The starting design was a helical minibinder of 76 residues, and the target was an ABM domain-containing protein from Sordariomycetes, a family named for antibiotic biosynthesis monooxygenases.

Target sequence: MSASKPELAFQVTIHLAPEDVDKFLEISRPAFERIKSEPGLTFFELYRSPEDPGALSWSEKWTESIEYILQEHVNKDYMKEYLAATEPMFTKPREVKFLNPIGPPFYYQKA

Starting binder sequence: SEEELKREIAKLFVRAMESPAGFRELLERYGSLSPEQQRIAREQIRFLYDAYLLLIGQPSNPGIIAALRAFLADDQ

In silico complex, binder last:
Amino acid sequence: MSASKPELAFQVTIHLAPEDVDKFLEISRPAFERIKSEPGLTFFELYRSPEDPGALSWSEKWTESIEYILQEHVNKDYMKEYLAATEPMFTKPREVKFLNPIGPPFYYQKA
Amino acid sequence: SEEELKREIAKLFVRAMESPAGFRELLERYGSLSPEQQRIAREQIRFLYDAYLLLIGQPSNPGIIAALRAFLADDQ
């Protein structure tokens, strides 16, 4: 039985013109499909703000450290392509929080 | 080895982004390195700094970011 690796969580919010949301989703789709192949990624989900139609947020969780994200993940070709294609659409800089899950009993996901 | 140094520098970089004490630890370690190791470490710090800004967009610790930018500006 192997011990589980520490988990890292990101919470990201981006800001777009409301009319650009559908374009962002189309442009970013390949990156969000490709990231599912990363062995360290355990969860992600995108959310749309009901009160701010240009704001999108997502959460993602990793079994890797923030050092790995900075050294390896951000510089993968598909990540660089995603960032280059989408960054010009942002109306202000993205907001990112790095968090650690507290763990049980403060985690639950119904099968 | 060069890879071990890069991994050590990455850990120190993350601590530097978290606090002024972490930043001082990074600089103390840098100062203890040979000139060739300093060149490698500085390149690694620049790489990590660019990745960090790319990931977060707008830094939340402007004092540490300004200090790091000044540190890197001494590189030709």

The binder sat with two of its helices against the target. From helix 1, Ala10 and Lys11 lay on the target's Glu67, with Ala10 also reaching Gln71, while Phe13 packed on Leu70 and Val14 on Ile66 and Glu67. Helix 3 supplied the rest. Phe47 covered Gln71 and Asn75, Leu48 and Tyr52 met Leu70, and Leu54 rested on Leu83 while its backbone hydrogen-bonded to Arg94. Leu55 reached Val74 and Phe98, and Ile56 packed on Val96 and Phe98. The target surface was therefore mostly oily, with a few polar side chains among the greasy ones. Every structure and every ranking described here was computed, and nothing was measured at the bench. Each mutant was compared with the best design so far, called the template.

The first mutant carried three mutations, A10T on helix 1 and A51S and I56A on helix 3. In the starting design Ala10 packed on Glu67 and Gln71, Ala51 only skimmed Leu70 and Val74, and Ile56 covered Val96 and Phe98. The mutant ranked far higher than the start and became the template, with all three mutations carried forward. Ser51 now hydrogen-bonded through its side chain to the backbone of Leu70 and also to Asn75, while still packing on Leu70. Thr10 kept only Glu67, and Ala56 kept only Val96. Gln44 gained a hydrogen bond to Gln71, and Tyr52 added Phe98. The new serine hydroxyl, able to pair with polar groups that alanine cannot satisfy, probably helped, though the three mutations were not separated.

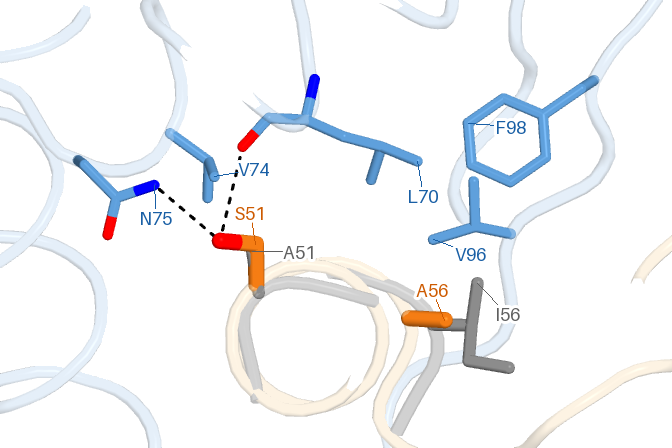
Close-up of I56A and A51S, with the old side chains in gray, the new ones in orange and the target's Leu70, Val74, Asn75, Val96 and Phe98 in blue. Dashes in these pictures mark polar contacts in a single prediction; a bond that most other predictions lack is treated as absent in the text.

Next came V14S together with S51D. Val14 packed on Ile66 and Glu67 of the target, and Ser51 held its two hydrogen bonds, to the Leu70 backbone and to Asn75. Predicted affinity was far lower, and the template stayed as it was. The model could not place this mutant on the target with any certainty, so its new contacts cannot be read. A plausible reason is that V14S removed an oily side chain while S51D put a negative charge beside Leu70, but which mutation mattered more is unknown.

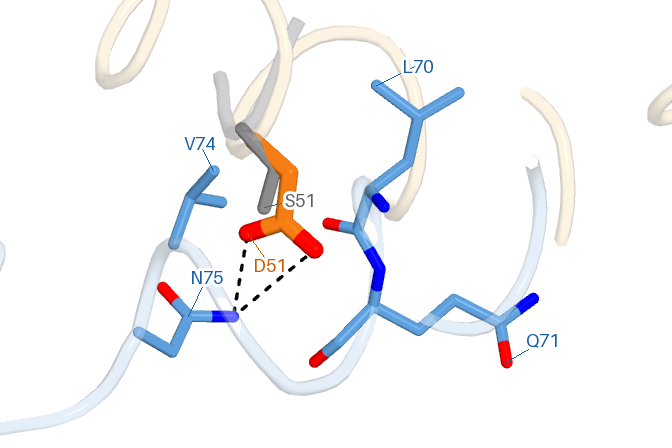
Close-up of S51D beside the target's Leu70, Gln71, Val74 and Asn75.

The following mutant paired L48I with Y52H, one turn apart on helix 3. Leu48 made only marginal contact with Leu70 and Gln71, whereas Tyr52 packed on Leu70 and Phe98. The calculation strongly disfavored the pair, and the template was kept. Again the binding position was too uncertain to interpret. Histidine is smaller and more polar than tyrosine, which may suit Leu70 and Phe98 less well, but L48I could have contributed too.

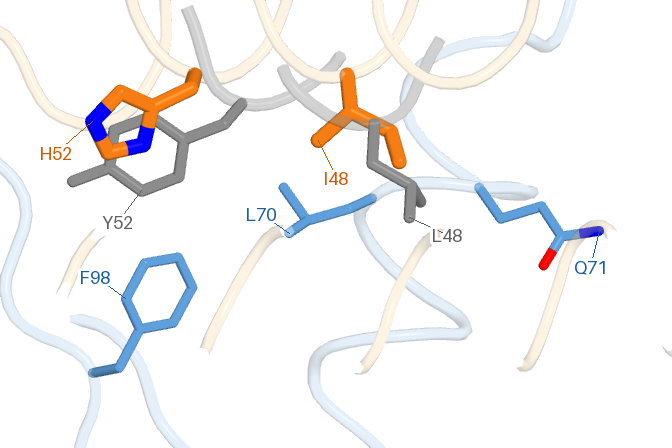
Close-up of Y52H and L48I near the target's Leu70, Gln71 and Phe98.

L48S and L54V were then tried together. Leu48 still grazed Leu70 and Gln71, and Leu54 offered a backbone hydrogen bond to Arg94. This mutant underperformed the template in silico by a wide margin and was set aside. Its placement on the target was not dependable. Both mutations shortened an oily side chain, and that loss of greasy surface is a reasonable guess at the cause.

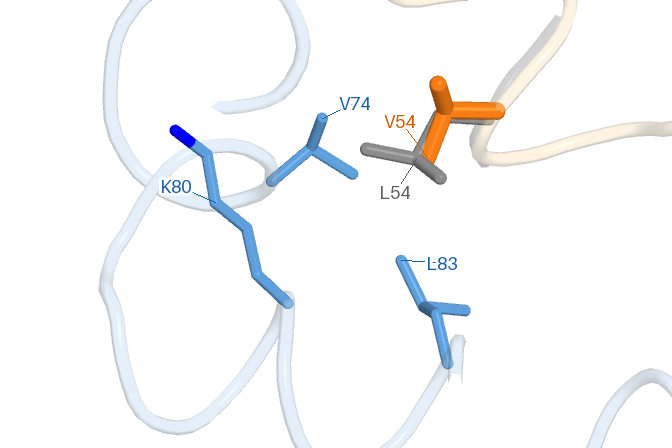
Close-up of L54V with the target's Val74, Lys80 and Leu83.

Two positions away from the main contacts came next, with E18R near the end of helix 1 and A67I on helix 4. Neither Glu18 nor Ala67 had a steady contact with the target. The mutant was favored by the calculation and replaced the template, so Arg18 and Ile67 were carried forward. Arg18 did no more than brush Ile66, and Ile67 touched nothing on the target. Meanwhile Tyr52 lost its packing on Leu70, and a backbone-to-backbone hydrogen bond between Gln58 and Arg94 disappeared. The contacts do not account for the gain.

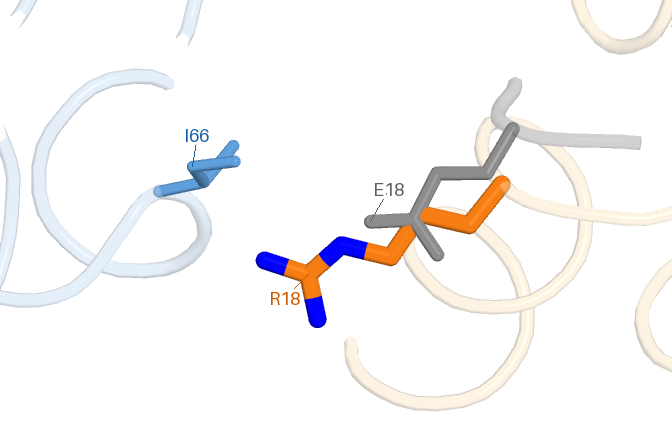
Close-up of E18R and the target's Ile66.

S51M and Y52L changed two neighbors on helix 3. Ser51 held the Leu70 backbone and Asn75 by hydrogen bonds, and Tyr52 packed on Phe98. The mutant ranked lower, and the template remained. Met51 spread over Leu70, Val74 and Asn75, Leu52 covered Leu70 and Phe98, and Leu48 settled on Leu70. Greasy contact thus grew, but methionine could not replace the serine's hydrogen bonds, which may explain the drop. The tyrosine's removal is an equally open possibility.

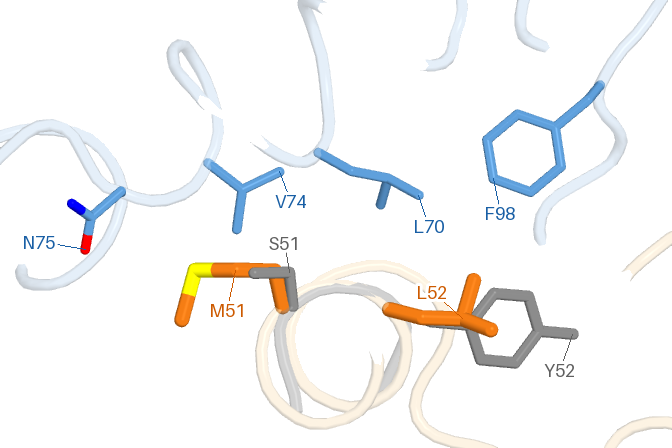
Close-up of S51M and Y52L against the target's Leu70, Val74, Asn75 and Phe98.

Another mutant combined L54V, L55Y and A56V, three consecutive residues of helix 3. Leu54 contributed its backbone hydrogen bond to Arg94, Leu55 packed on Phe10, Val74 and Phe98, and Ala56 lightly touched Arg94 and Val96. Predicted binding was greatly diminished, so none of the three was kept. No trustworthy position on the target emerged. Tyr55 would bring both extra bulk and a hydroxyl to an oily site, a likely handicap, although its two companions cannot be cleared.

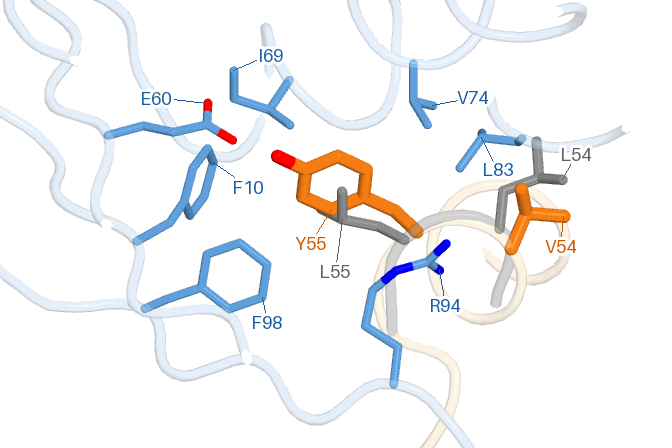
Close-up of L55Y and L54V near the target's Phe10, Glu60, Ile69, Val74, Leu83, Arg94 and Phe98.

The next pair was R18I and L55N. Arg18 only brushed Ile66, while Leu55 sat on Phe10, Val74 and Phe98. In silico the mutant fell far behind the template, which was retained. Its contacts could not be assigned with confidence. Asparagine is polar and a poor match for two phenylalanines and a valine, so L55N is the likelier culprit, though R18I was not tested by itself.

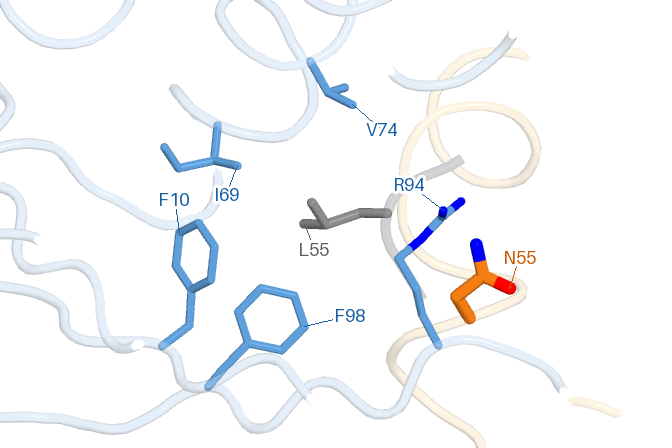
Close-up of L55N, laid onto the earlier design's pose, with the target's Phe10, Ile69, Val74, Arg94 and Phe98.

Position 55 changed again in L48Q plus L55K. Leu48 had its marginal contact with Leu70 and Gln71, and Leu55 its packing on Phe10, Val74 and Phe98. The mutant ranked far lower, leaving the template untouched. Here too the model gave no reliable docking. Lysine would carry a positive charge into greasy surroundings, a probable cost, with L48Q a possible accomplice.

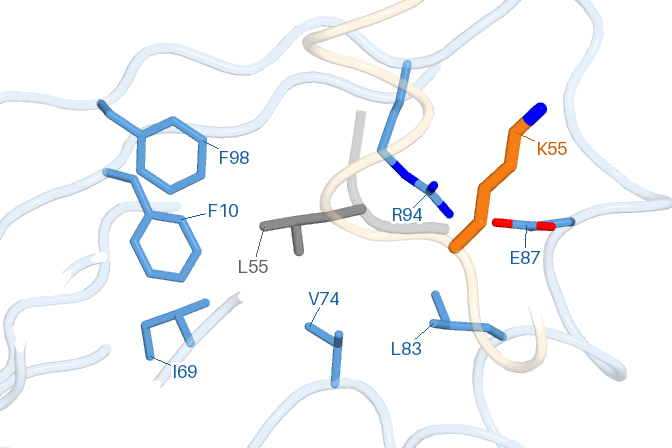
Close-up of L55K around the target's Phe10, Ile69, Val74, Leu83, Glu87, Arg94 and Phe98.

R18E restored the starting residue at position 18 and was joined by L54H. Arg18 skimmed Ile66, and Leu54 hydrogen-bonded to Arg94 through its backbone. Predicted affinity was lower, and the template stood. Glu18 had no steady contact, while His54 preserved the backbone hydrogen bond, as expected of an interaction that does not use the side chain. Histidine's greater polarity may have been unwelcome near Leu83, but R18E could equally be responsible.

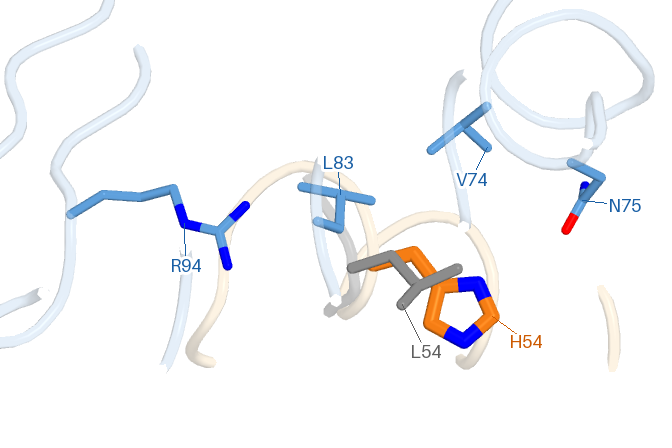
Close-up of L54H with the target's Val74, Asn75, Leu83 and Arg94.

R18E returned, this time with A56I, so both positions went back to their starting residues. Arg18 brushed Ile66, and Ala56 had slight contact with Arg94 and Val96. The calculation disfavored this mutant, and Arg18 and Ala56 stayed in the template. Ile56 now packed on Phe98, and Tyr52 regained Leu70, while Glu18 touched nothing steadily. More contact came with a lower rank, so the contacts leave the result unexplained.

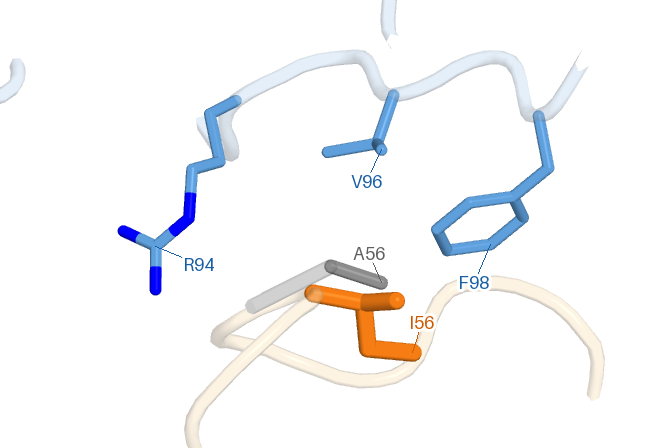
Close-up of A56I by the target's Arg94, Val96 and Phe98.

S60D and A73P were both in loops, away from the interface. Neither Ser60 nor Ala73 touched the target steadily. The mutant outperformed the template in silico and took its place, carrying Asp60 and Pro73 forward. Neither new residue made a steady contact either. Proline stiffens a chain, so an effect on the binder's own loop is conceivable, but nothing at the interface explains the gain.

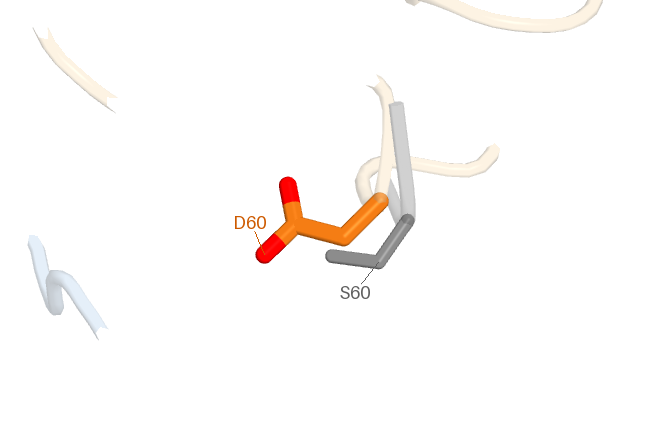
Close-up of S60D, with no target residue close enough to be drawn.

S51A was then paired with G57N. Ser51 made its hydrogen bonds to the Leu70 backbone and Asn75, and Gly57 just reached Arg94. The mutant was predicted to bind less well, and the template was unchanged. Ala51 still packed on Leu70 but had no hydroxyl with which to hydrogen-bond, a likely part of the loss. Asn57 lightly touched Glu87 and Pro93. Gln58 gained a hydrogen bond to the backbone of Val96 but left Pro93, and Tyr52 lost Phe98, so G57N may share the blame.

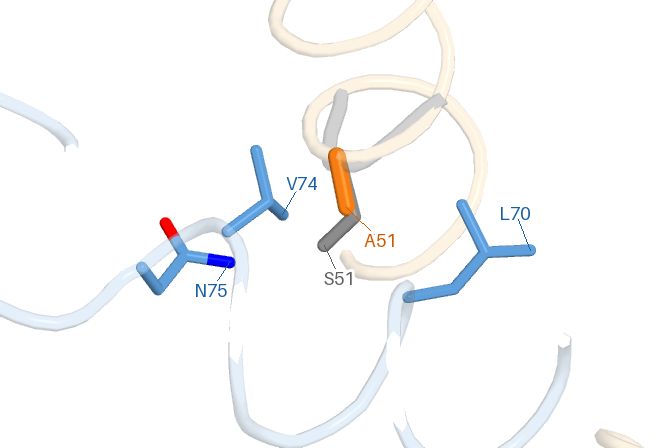
Close-up of S51A with the target's Leu70, Val74 and Asn75.

Three mutations followed, R18Q, L48S and L55F. Arg18 skimmed Ile66 and Leu48 grazed Leu70 and Gln71. Leu55 packed on Phe10, Ile69, Val74 and Phe98, with its backbone hydrogen-bonded to Arg94. The mutant ranked far lower and was not adopted. Phe55 kept all of those contacts and added Val96, Ser48 hydrogen-bonded to Gln71, and Gln18 still brushed Ile66. Leu54 moved onto Val74 and Lys80, however, while Phe13 lost Leu70 and Tyr52 lost Phe98. The larger ring at 55 may have crowded its neighbors, though the other mutations could also have disturbed them.

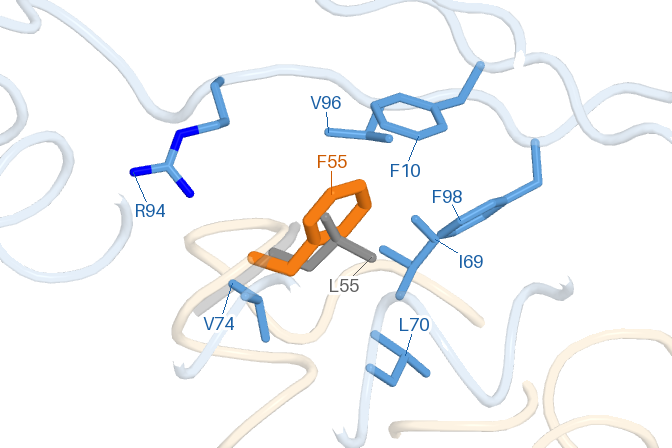
Close-up of L55F among the target's Phe10, Ile69, Leu70, Val74, Arg94, Val96 and Phe98.

R18E and A56I were combined once more, now with P73A. Arg18 and Ala56 had only faint contacts, with Ile66 and with Arg94 and Val96 respectively, and Pro73 had none. Predicted affinity dropped sharply, and the template held. Ile56 packed on Val96 and Phe98, and Tyr52 regained Leu70, whereas Glu18 and Ala73 touched nothing steadily. As before, added greasy contact did not bring a better rank, and the contacts do not say why.

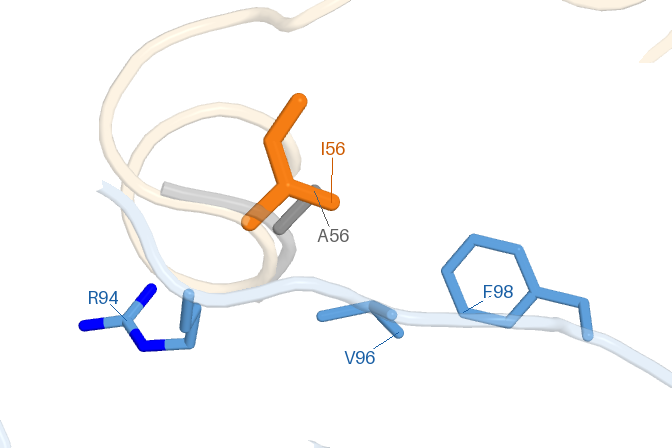
Close-up of A56I with the target's Arg94, Val96 and Phe98.

F13S, Y52W and L54E came as a set. Phe13 packed on Leu70, Tyr52 on Phe98, and Leu54 on Leu83, with its backbone hydrogen-bonded to Arg94. The calculation placed this mutant far below the template, which was kept. Ser13 lost contact altogether, and Glu54 held only the backbone hydrogen bond. Trp52 covered both Leu70 and Phe98, Thr10 reached Gln71, and Ala56 packed on Val96, but Gln44 lost its hydrogen bond to Gln71 and Leu55 let go of Phe10 and Ile69. Swapping two oily side chains for a polar and a charged one probably outweighed anything the tryptophan offered.

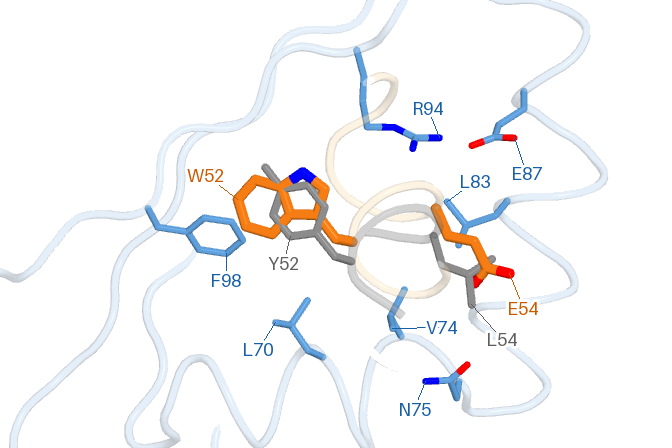
Close-up of L54E and Y52W near the target's Leu70, Val74, Asn75, Leu83, Glu87, Arg94 and Phe98.

A gentler-looking set was F47M, L54I and L55I, all oily for oily. Phe47 covered Gln71 and Asn75, Leu54 rested on Leu83, and Leu55 filled the space among Phe10, Ile69, Val74 and Phe98, and both leucines had backbone hydrogen bonds to Arg94. The mutant nevertheless ranked far lower, so the template persisted. Met47 lost Asn75, and Ile55 lost Phe10 and its backbone hydrogen bond. Ile54 kept its contacts and added Val74, and Thr10 gained Gln71, while Gln44 lost its bond to that residue. Side-chain shape, and not just oiliness, seems to matter here, but the mutations were not separated.

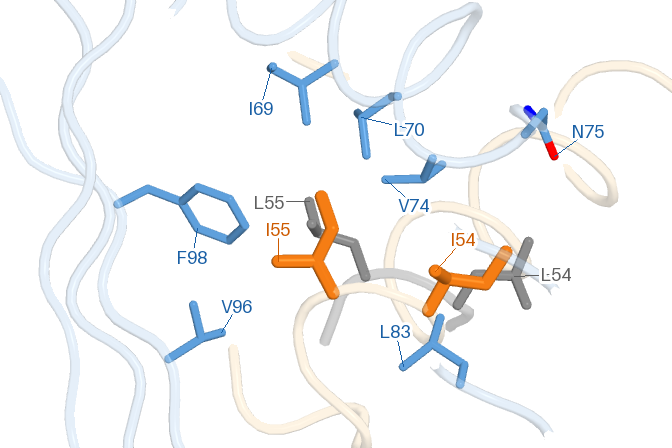
Close-up of L55I and L54I with the target's Ile69, Leu70, Val74, Asn75, Leu83, Val96 and Phe98.

F13Y and L55E made up another mutant. Phe13 packed on Leu70, and Leu55 on Phe10, Ile69, Val74 and Phe98. It was predicted to bind far more weakly, and the template was retained. The model found no position it could trust. Glutamate's negative charge is a poor partner for that oily cluster, which makes L55E the likelier cause, although F13Y cannot be excluded.

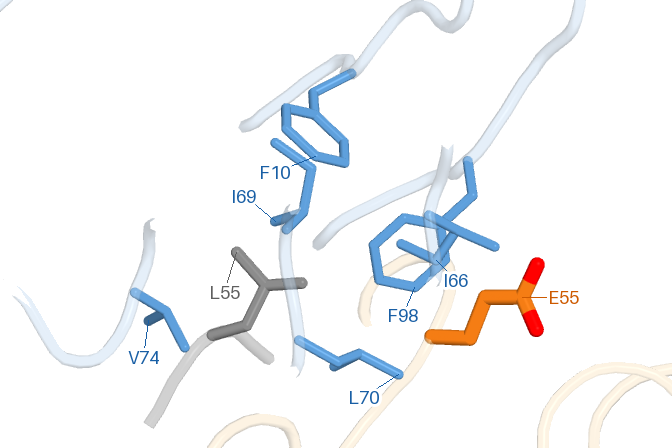
Close-up of L55E, laid onto the earlier design's pose, with the target's Phe10, Ile66, Ile69, Leu70, Val74 and Phe98.

The best design overall was therefore the template set by S60D and A73P. Relative to the start it carried A10T, E18R, A51S, I56A, S60D, A67I and A73P, and it ranked far higher.

Final binder sequence: SEEELKREITKLFVRAMRSPAGFRELLERYGSLSPEQQRIAREQIRFLYDSYLLLAGQPDNPGIIAILRAFLPDDQ

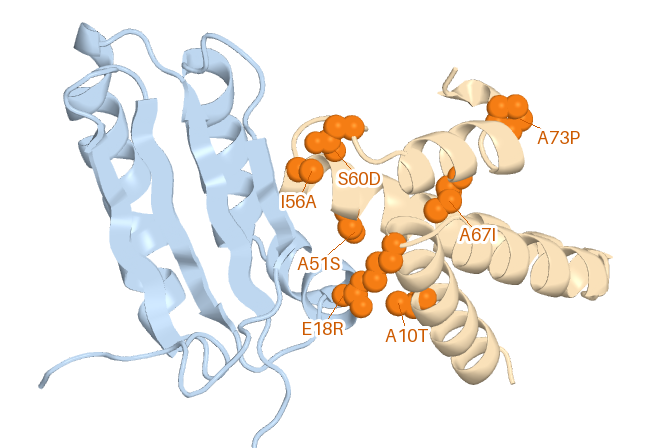
The whole final complex, with the target in pale blue, the binder in pale orange and the side chains that differ from the start as orange spheres.

The predictions favor a binder that lays two helices over an oily surface and satisfies the few polar groups within it. Leu55 has the strongest case. It sits among the target's Phe10, Ile69, Val74 and Phe98, and tyrosine, asparagine, lysine, phenylalanine, isoleucine and glutamate all came with a far lower rank. Each had company, but the consistency argues for leucine, and against charge, polarity or a larger ring. Leu54, on Leu83, also appears best left alone, since valine, histidine, glutamate and isoleucine all ranked lower in combination.

Elsewhere on helix 3, position 51 favors a small side chain with a hydroxyl, which can hydrogen-bond to the Leu70 backbone and Asn75. Alanine, methionine and aspartate each accompanied a loss. Tyrosine at 52 and phenylalanine at 47 are the safer aromatic choices, and Leu48 is worth keeping even though its slight contacts do not show why. On helix 1, Phe13 against Leu70 and Val14 against Ile66 call for oily side chains, on thinner evidence. A small alanine at 56 is favored over isoleucine or valine, even though isoleucine touches more of the target, so extra contact alone is a poor guide. Arginine at 18 and the mutations at 60, 67 and 73 belong to the best design, but their benefit came in pairs and the interface does not explain it. Above all, the predictions advise against putting charge into the oily center around Leu55.